Interviewer: The target is a Bacteroides RelE/ParE family toxin from a type II toxin-antitoxin system: MGIIWDYEALDDLEDILCYIEVQFSMKEARLFRQQIVHVTRNLCEFPFLGKVEPLLEDFKEMELRSIPVDRLCKLIYAVMNDNVFIIALWDTRRNPKTLEQESKGRLR

The starting binder is a nanobody, numbered sequentially: QVQLQESGGGLVQAGGSLRLSCAASGRISLINAMGWYRQAPGKERELVATISSGGIINYADSVRGRFTIARDNAKNTVYLQMNSLNPEDTAVYYCNAYWVSRIFGESFDYWGQGTQVTVSS

Folding the sequences together gives this model.
């Protein structure tokens, strides 16, 4: 199964990596990137490992799932055709309505 | 990270002009605003001018009408044209870049090493 990153999900990742580097260290940013690689590889083998995301259950065009990457972030994805489609990375502490609107706005 | 490199400082007589440059490199696509601050000996660092990515410009009252800030997006460079200089403008001038994490909502400042501007009477 392949991994496809939405362009805006890549922007989320860059923001998070920059934040971790500034707030903690380059070492912590590298560890986070390694966690992203690990999680996405697991999703290639087990696409339904993440749970159906409760904040996005009303989106009927596709089943949106989430999986934790670390304490601060979770990855929002869908399984489409033979691919795992990475839609967003969320701060787990943000306003749920804002996160819902951003994620649905990225889907076409 | 963002790296900032200032240039253009030096010694100038009162009434003269200088043009400061600040080239940004690194993760420059994340920068929300750039600008210039200055610090004279024994004084606090103070704002001189800022320019946002959307083109909004602010000047300190002490420099309004004499200084002009501009941004060259192709070179990722911000300029400060300083005209009608007086001895009170003598300071170390620091380039600043401002970034807000969209994901976490926190803001950060990046600073250059500074460039000396000395205005003799």
């Amino acid at each position: 199964m392949g991994i496809i990153w939405d362009y805006e999900a890549l922007d989320d990742l860059e923001d998070i990596l920059c934040y971790i580097e500034v707030q903690f260290s380059m070492k912590e940013a590298r560890l986070f990137r390694q966690q992203i690689v690990h999680v996405t590889r697991n999703l290639c083998e087990f696409p339904f490992l993440g749970k159906v995301e409760p904040l996005l259950e009303d989106f009927k065009e596709m089943e949106l799932r989430s999986i934790p990457v670390d304490r601060l972030c979770k990855l929002i994805y869908a399984v489409m055709n033979d691919n795992v489609f990475i839609i967003a990375l969320w701060d787990t502490r943000r306003n749920p309505k804002t996160l819902e609107q951003e994620s649905k706005g990225r889907l076409r | 990270q963002v790296q900032l490199q200032e240039s253009g400082g030096g010694l100038v007589q009162a009434g003269g002009s200088l043009r400061l440059s600040c080239a940004a490199s690194g993760r420059i696509s994340l920068i929300n605003a750039m600008g210039w601050y200055r610090q004279a000996p024994g004084k606090e660092r103070e704002l001189v001018a800022t320019i946002s990515s959307g083109g909004i410009i602010n000047y300190a009252d002490s420099v309004r009408g004499r200084f002009t800030i501009a941004r060259d997006n192709a070179k990722n460079t911000v300029y400060l044209q300083m005209n009608s200089l007086n001895p009170e403008d003598t300071a170390v001038y620091y380039c600043n870049a401002y970034w807000v994490s969209r994901i976490f909502g926190e803001s950060f400042d990046y600073w250059g090493q500074g460039t000396q501007v000395t205005v003799s009477s």

Designer: Every structure and outcome here comes from computation rather than measurement.

Interviewer: Binder Arg27 touches target Cys18 and salt-bridges to Glu21, while binder Ile103 lies against target Asp12, Asp15 and Ile16. What would you expect from R27L+I103V?

Designer: Expect roughly unchanged binding, so the starting design remains the incumbent. Leu27 touches target Glu21 without the salt bridge. Val103 keeps the old neighbours and adds a backbone hydrogen bond to target Arg94, so a loss and a gain may cancel.

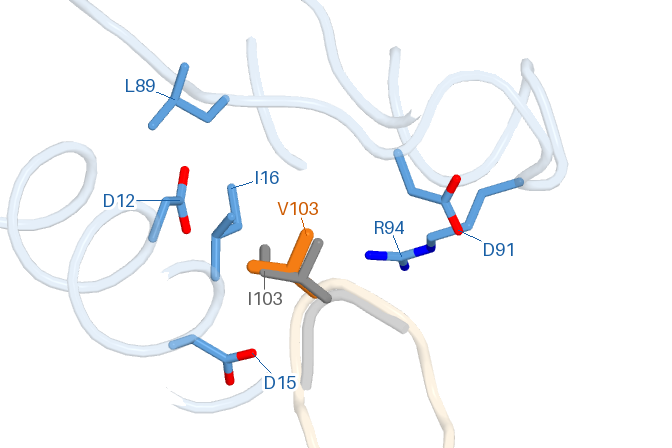
I103V, with the old side chain gray, the new one orange, and target residues including Asp15, Ile16 and Arg94 blue. The close-ups each come from a single predicted structure, whose polar contacts are dashed; a bond that most other predictions lack is treated as absent in the text.

Interviewer: I103L+F108I alters that same isoleucine and binder Phe108, which covers target Tyr19, Val22 and Gln23. Does it gain affinity?

Designer: No, predicted affinity falls sharply. No reliable binding arrangement emerges, so contacts cannot tell us which change is responsible.

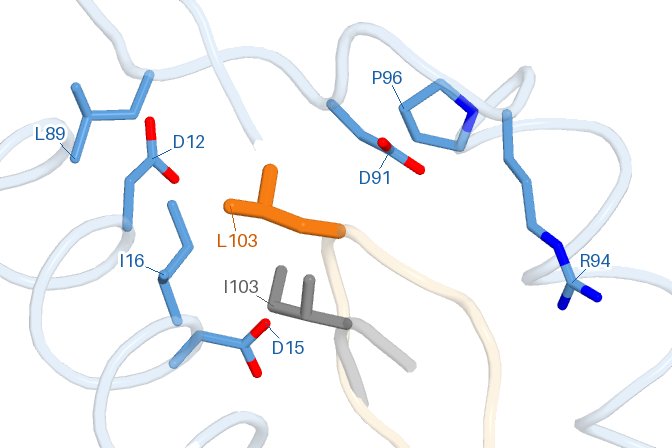
I103L beside target Asp12, Asp15 and Ile16.

Interviewer: I103V+Y110W pairs the valine with a change at binder Tyr110, which only grazes target Val22. Is the effect positive, negative or null?

Designer: Positive, and large in the prediction. This mutant becomes the incumbent. Trp110 rests on target Val22, Val103 again bonds to target Arg94, and binder Glu106 gains a salt bridge to target Arg93. The larger ring plausibly reaches a hydrophobic surface better, though neither change is tested alone.

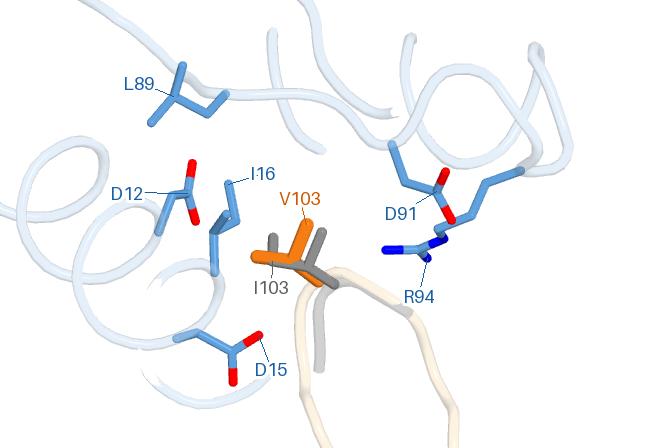
I103V among target Asp12, Asp15, Ile16 and Arg94.

Interviewer: Binder Leu30 in CDR1 touches target Cys18, and Trp99 in CDR3 spans target Cys18, Tyr19 and Val22. Does L30I+W99R weaken or strengthen binding?

Designer: It weakens predicted binding. Ile30 keeps its contact, while Arg99 salt-bridges to target Asp15 but leaves Tyr19 and Val22. The new charge pair probably cannot repay the lost aromatic coverage of this helix.

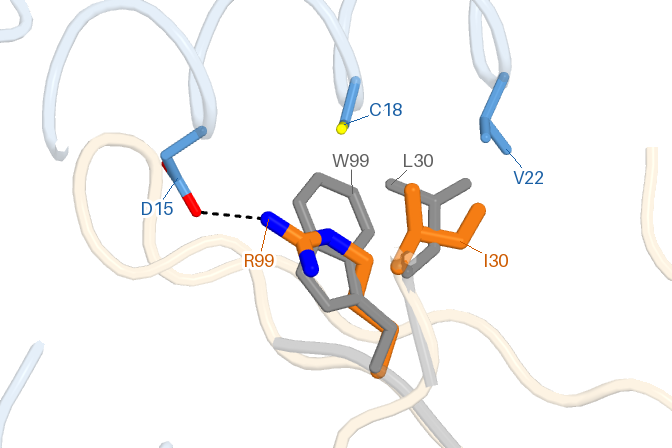
L30I+W99R near target Asp15, Cys18 and Val22, with the old binder laid onto the new pose.

Interviewer: Binder Arg102 salt-bridges to target Asp12 and hydrogen-bonds to the Asp11 backbone. Binder Phe104 nestles among target Ile16, Tyr19, Leu72, Cys73 and Asp91. Pick the word for R102N+F104Y: stronger or weaker?

Designer: Weaker, by a wide predicted margin, and with no trustworthy placement to inspect. Removing a positive charge near acids or adding a hydroxyl in a largely nonpolar pocket could each hurt.

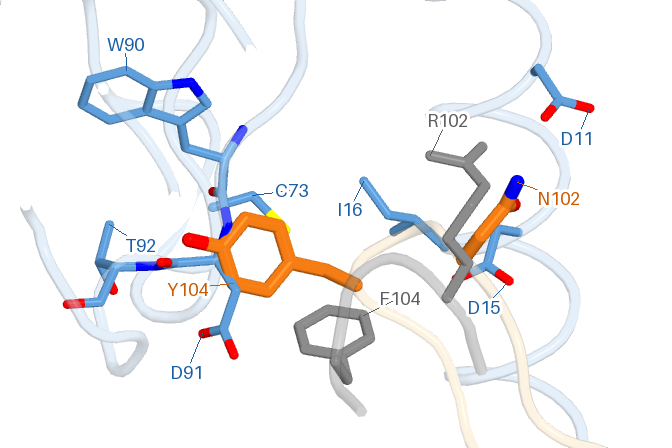
R102N+F104Y laid onto the earlier design's pose, near target Asp11, Ile16 and Asp91.

Interviewer: Binder Ser101 hydrogen-bonds to target Asp15 and touches Tyr19. What would you expect from S101Y+F104M, which also replaces the pocket phenylalanine?

Designer: Expect much weaker binding. The modelled complex is too uncertain to read, but tyrosine may be too bulky for the serine's place, and methionine lacks phenylalanine's flat ring.

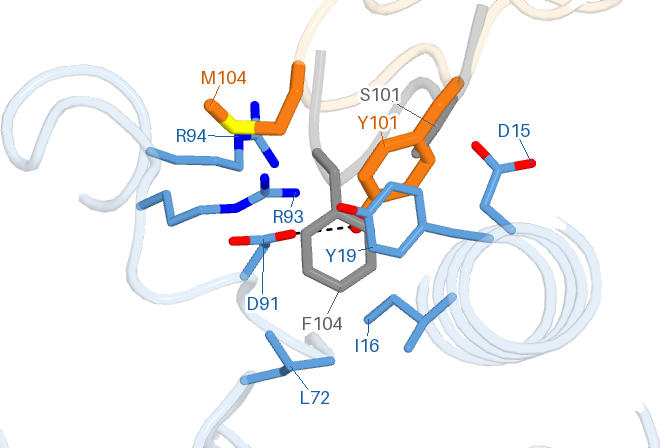
S101Y+F104M with target Asp15, Tyr19 and Leu72.

Interviewer: Binder Glu106 hydrogen-bonds to target Tyr19 and pairs with Arg93, as binder Arg102 pairs with target Asp12. Does R102K+E106L gain affinity?

Designer: No, it greatly reduces predicted affinity. Both salt bridges disappear. Lys102 retains only backbone hydrogen bonds, and Leu106 merely leans on target Tyr19. Losing charge pairing at two points along CDR3 is a likely cause.

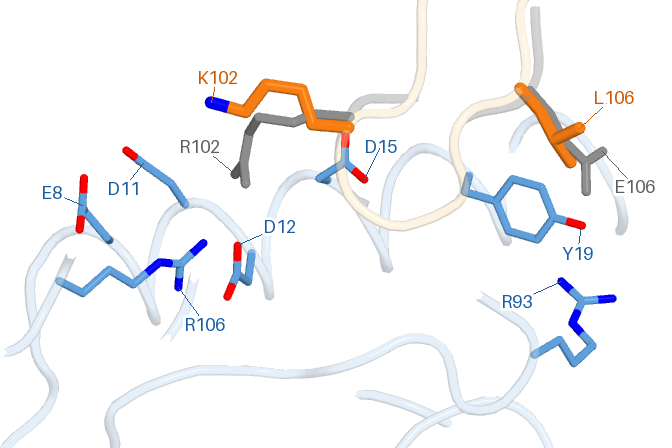
R102K+E106L with target Asp12, Tyr19 and Arg93.

Interviewer: In the incumbent, Arg27 salt-bridges to target Glu21 and Leu30 touches target Cys18. Is the effect of R27L+L30I positive, negative or null?

Designer: Positive, as computed, so both changes join I103V+Y110W in the incumbent. Leu27 lies against target Cys18 and Glu21, and Ile30 stays on Cys18. Better nonpolar packing may outweigh the salt bridge. Each change has appeared in a mutant that brought no gain, so I can credit only the pair.

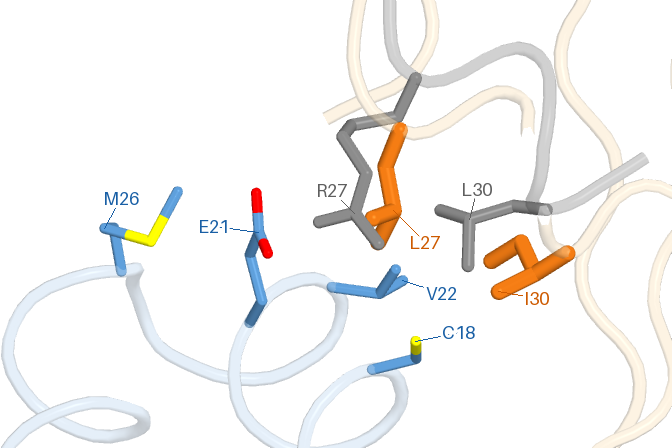
R27L+L30I beside target Cys18, Glu21 and Val22.

Interviewer: Binder Gly54 and Ile57, in CDR2, make no lasting contact with the target. Does G54D+I57T weaken or strengthen binding?

Designer: Neither; predicted binding is steady, and the incumbent stays. The new residues also fail to engage the target, which presumably explains it.

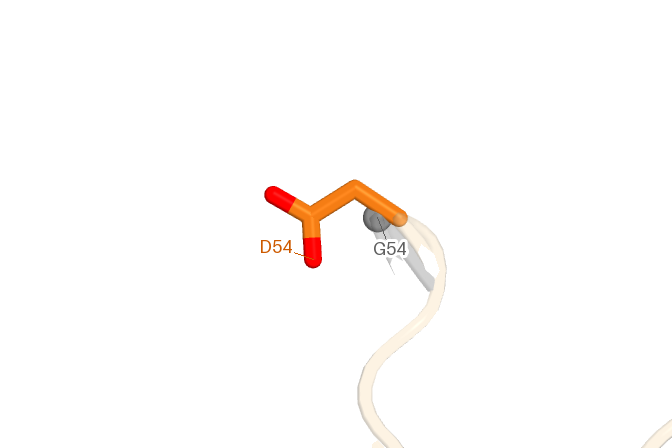
G54D, with the old binder laid onto the new pose and no target residue near enough to draw.

Interviewer: Binder Phe108 now covers target Tyr19 and Val22, and Arg102 still holds target Asp11 and Asp12. Is R102K+F108L stronger or weaker?

Designer: Much weaker, in the prediction. Lys102 loses both aspartates, Leu108 trades target Tyr19 for Gln23, and binder Trp99 slips off target Val22. Both charge pairing and aromatic packing seem to suffer.

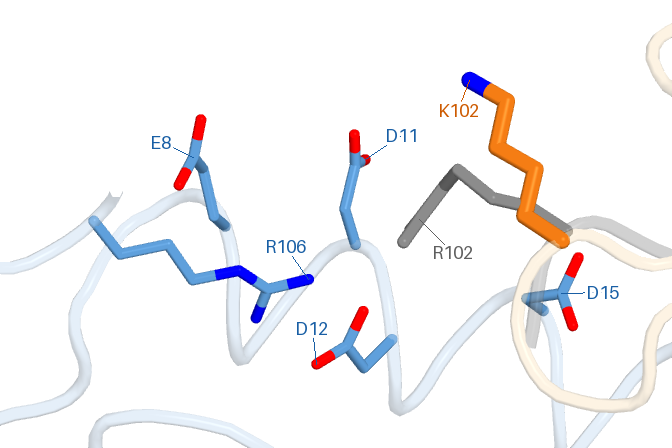
R102K near target Asp11, Asp12 and Asp15.

Interviewer: Binder Trp99 and Trp110 share target Val22, with Trp99 also covering Cys18 and Tyr19. What would you expect from W99V+W110M?

Designer: Expect far weaker binding. Met110 still reaches target Val22, but Val99 has no consistent contact, probably because it is too short. New contacts elsewhere, including binder Ser29 against target Glu14, apparently do not compensate.

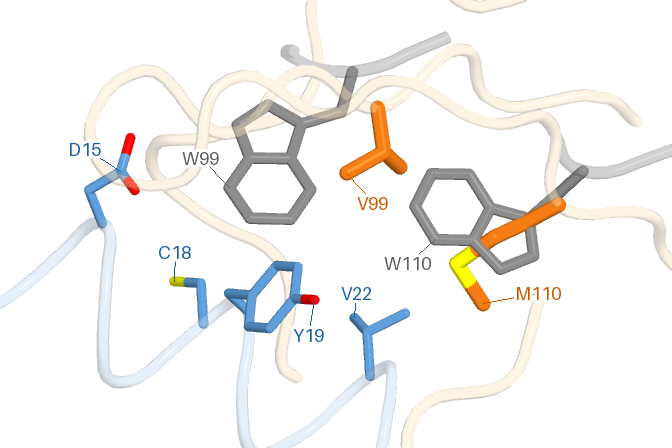
W99V+W110M facing target Cys18, Tyr19 and Val22.

Interviewer: Binder Leu27 touches target Cys18 and Glu21, and Phe104 fills the pocket lined by target Leu72 and Cys73. Does L27K+F104Y gain affinity?

Designer: No, predicted affinity drops. Lys27 keeps its neighbours and restores a salt bridge to target Glu21, but Tyr104 loses target Leu72 and Cys73. That suggests the hydroxyl suits this end of the pocket poorly, although the lysine may contribute.

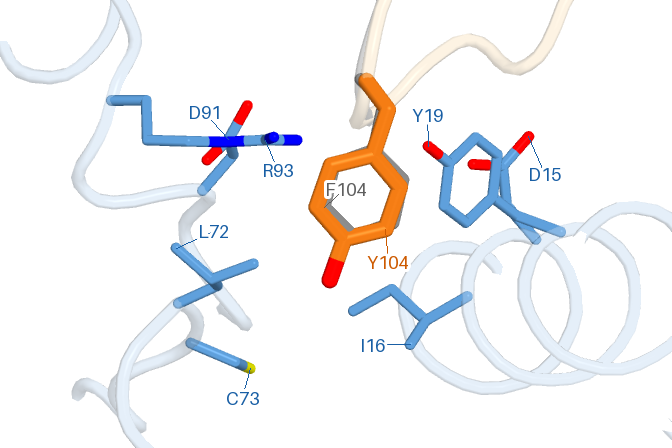
F104Y among target Ile16, Tyr19, Leu72 and Cys73.

Interviewer: W99F+R102K changes the tryptophan over target Cys18, Tyr19 and Val22, and the arginine at target Asp11 and Asp12. Positive, negative or null?

Designer: Strongly negative, as modelled. Phe99 no longer reaches target Val22, and Lys102 keeps just a backbone bond to target Asp15. Both changes preserve chemical class, so reach and shape appear to matter too.

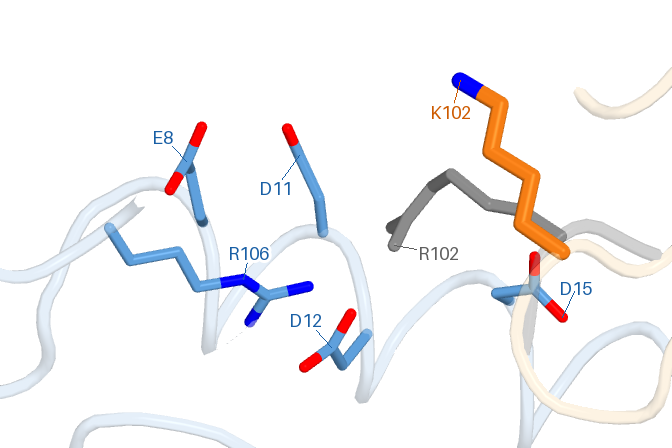
R102K alongside target Glu8, Asp11, Asp12 and Asp15.

Interviewer: Binder Ile30 touches target Cys18, while Glu106 links target Tyr19 and Arg93. Does I30V+E106Y weaken or strengthen binding?

Designer: It weakens computed binding. Val30 keeps its contact. Tyr106 rests on target Tyr19 without the hydrogen bond or the Arg93 salt bridge, and binder Phe104 loses target Cys73. As with leucine at 106, packing seems a poor substitute for a carboxylate.

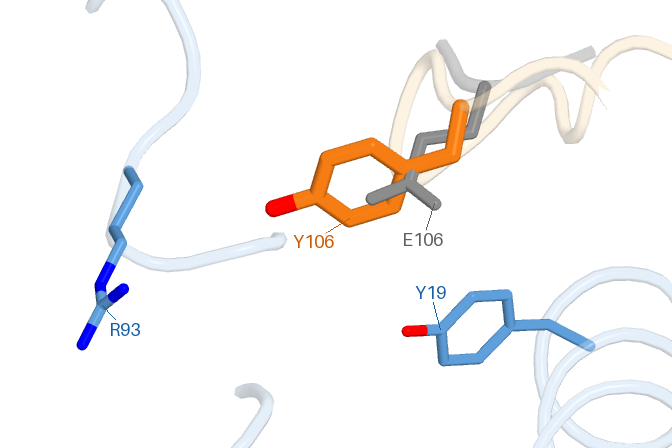
E106Y with target Tyr19 and Arg93.

Interviewer: L27K+F104N replaces the leucine on target Cys18 and Glu21, and the phenylalanine in the target's Ile16 and Leu72 pocket. Stronger or weaker?

Designer: Far weaker by prediction, with no dependable bound structure. L27K+F104Y carries the same lysine and loses less, suggesting that a small polar residue at 104 costs more than an imperfect ring.

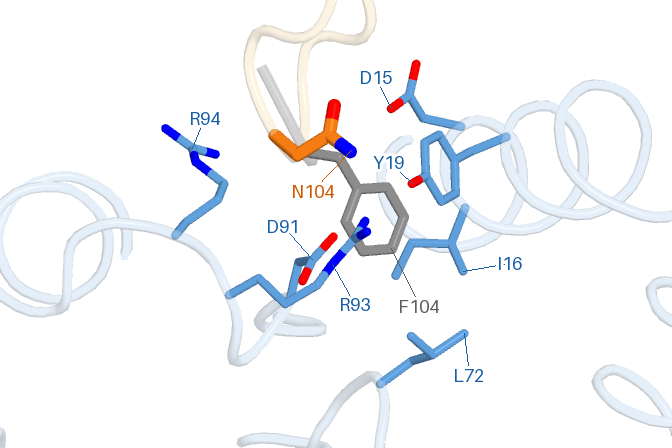
F104N near target Ile16, Tyr19 and Leu72.

Interviewer: With binder Ile30 on target Cys18 and Arg102 on target Asp11 and Asp12, what would you expect from I30Y+R102Q?

Designer: Expect a large loss of binding. Tyr30 adds contact with target Glu14, but neutral Gln102 makes only backbone bonds, and binder Trp99 leaves target Val22. The missing salt bridge is a plausible cause, though the bulkier tyrosine could share the blame.

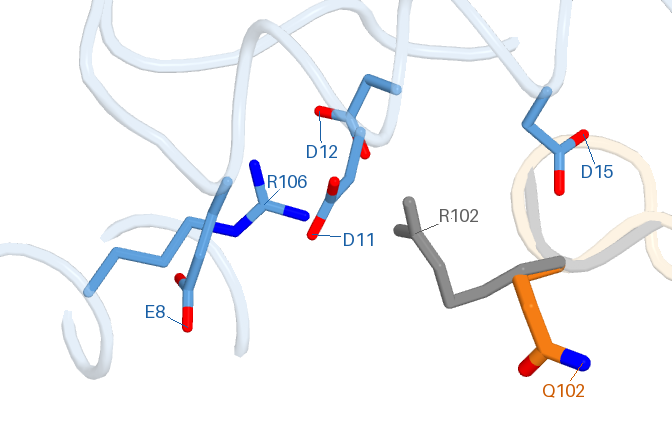
R102Q beside target Asp11, Asp12 and Asp15.

Interviewer: L27W+R102K alters that arginine and the leucine against target Cys18 and Glu21. Does it gain affinity?

Designer: No, modelled affinity declines. Trp27 keeps both neighbours, and this time Lys102 does salt-bridge to target Asp12, perhaps explaining a milder loss than in the other Lys102 mutants. It still lacks the hydrogen bond to target Asp11, and binder Trp99 and Trp110 both lose target Val22.

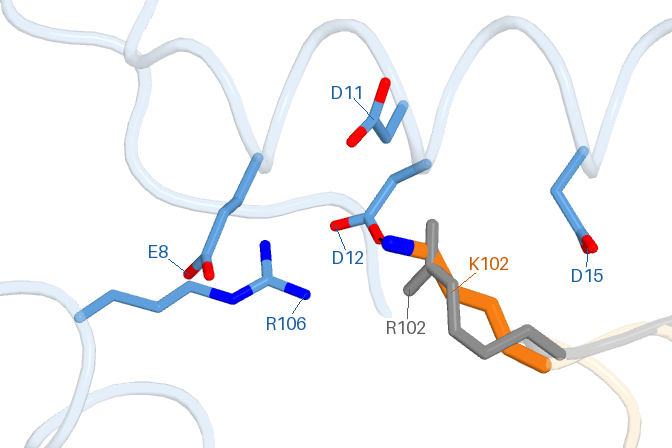
R102K with target Asp11, Asp12, Asp15 and Arg106.

Interviewer: W99F+W110Y changes the two binder tryptophans that meet at target Val22. Is the effect positive, negative or null?

Designer: Negative, and heavily so in the prediction. Phe99 and Tyr110 touch the same target residues as before, while binder Phe108 shifts from target Val22 to Gln23. Those contacts hardly explain so large a loss, though smaller rings may bury less surface.

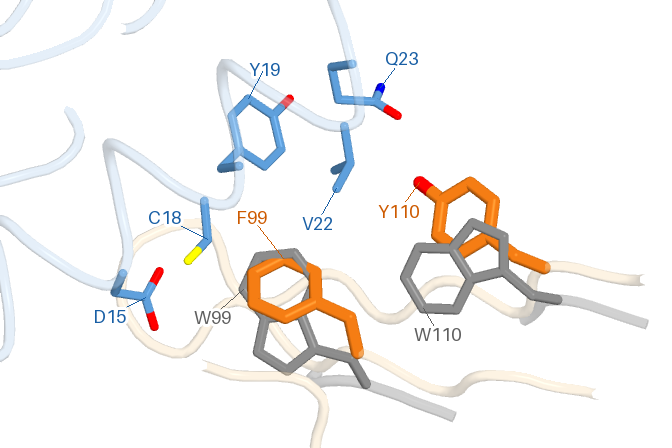
W99F+W110Y against target Cys18, Tyr19, Val22 and Gln23.

Interviewer: Which design comes out best overall?

Designer: The one carrying R27L+L30I+I103V+Y110W. It is predicted to bind far better than the start, with moderate confidence in its interface: QVQLQESGGGLVQAGGSLRLSCAASGLISIINAMGWYRQAPGKERELVATISSGGIINYADSVRGRFTIARDNAKNTVYLQMNSLNPEDTAVYYCNAYWVSRVFGESFDWWGQGTQVTVSS

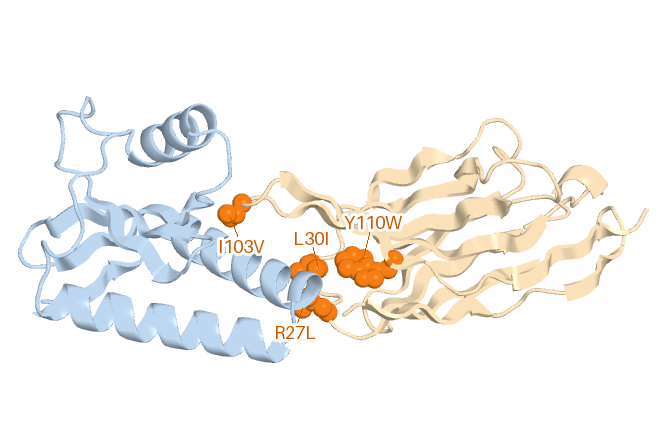
The final complex, with the target pale blue, the binder pale orange and the changed side chains as orange spheres.

Interviewer: What does this target want from a binder?

Designer: The predictions favor a CDR3 that matches both the acidic and the hydrophobic stretches of a target helix. At the acidic end, binder Arg102 holds target Asp11 and Asp12, while small Ser101 and Val103 engage target Asp15. Binder Phe104 fills the pocket around target Ile16 and Leu72, and Glu106 links target Tyr19 and Arg93. Further along, they favor large aromatics, binder Trp99, Phe108 and Trp110, around target Tyr19 and Val22, with CDR1's aliphatic Leu27 and Ile30 on target Cys18.

They disfavor shrinking those rings, making binder position 104 polar, removing the acid at 106, or replacing Arg102, even with lysine. The CDR2 changes offer nothing apparent. Because changes come in pairs, these single-position preferences are inferences, but a new salt bridge repeatedly fails to rescue a mutant that gives up hydrophobic packing.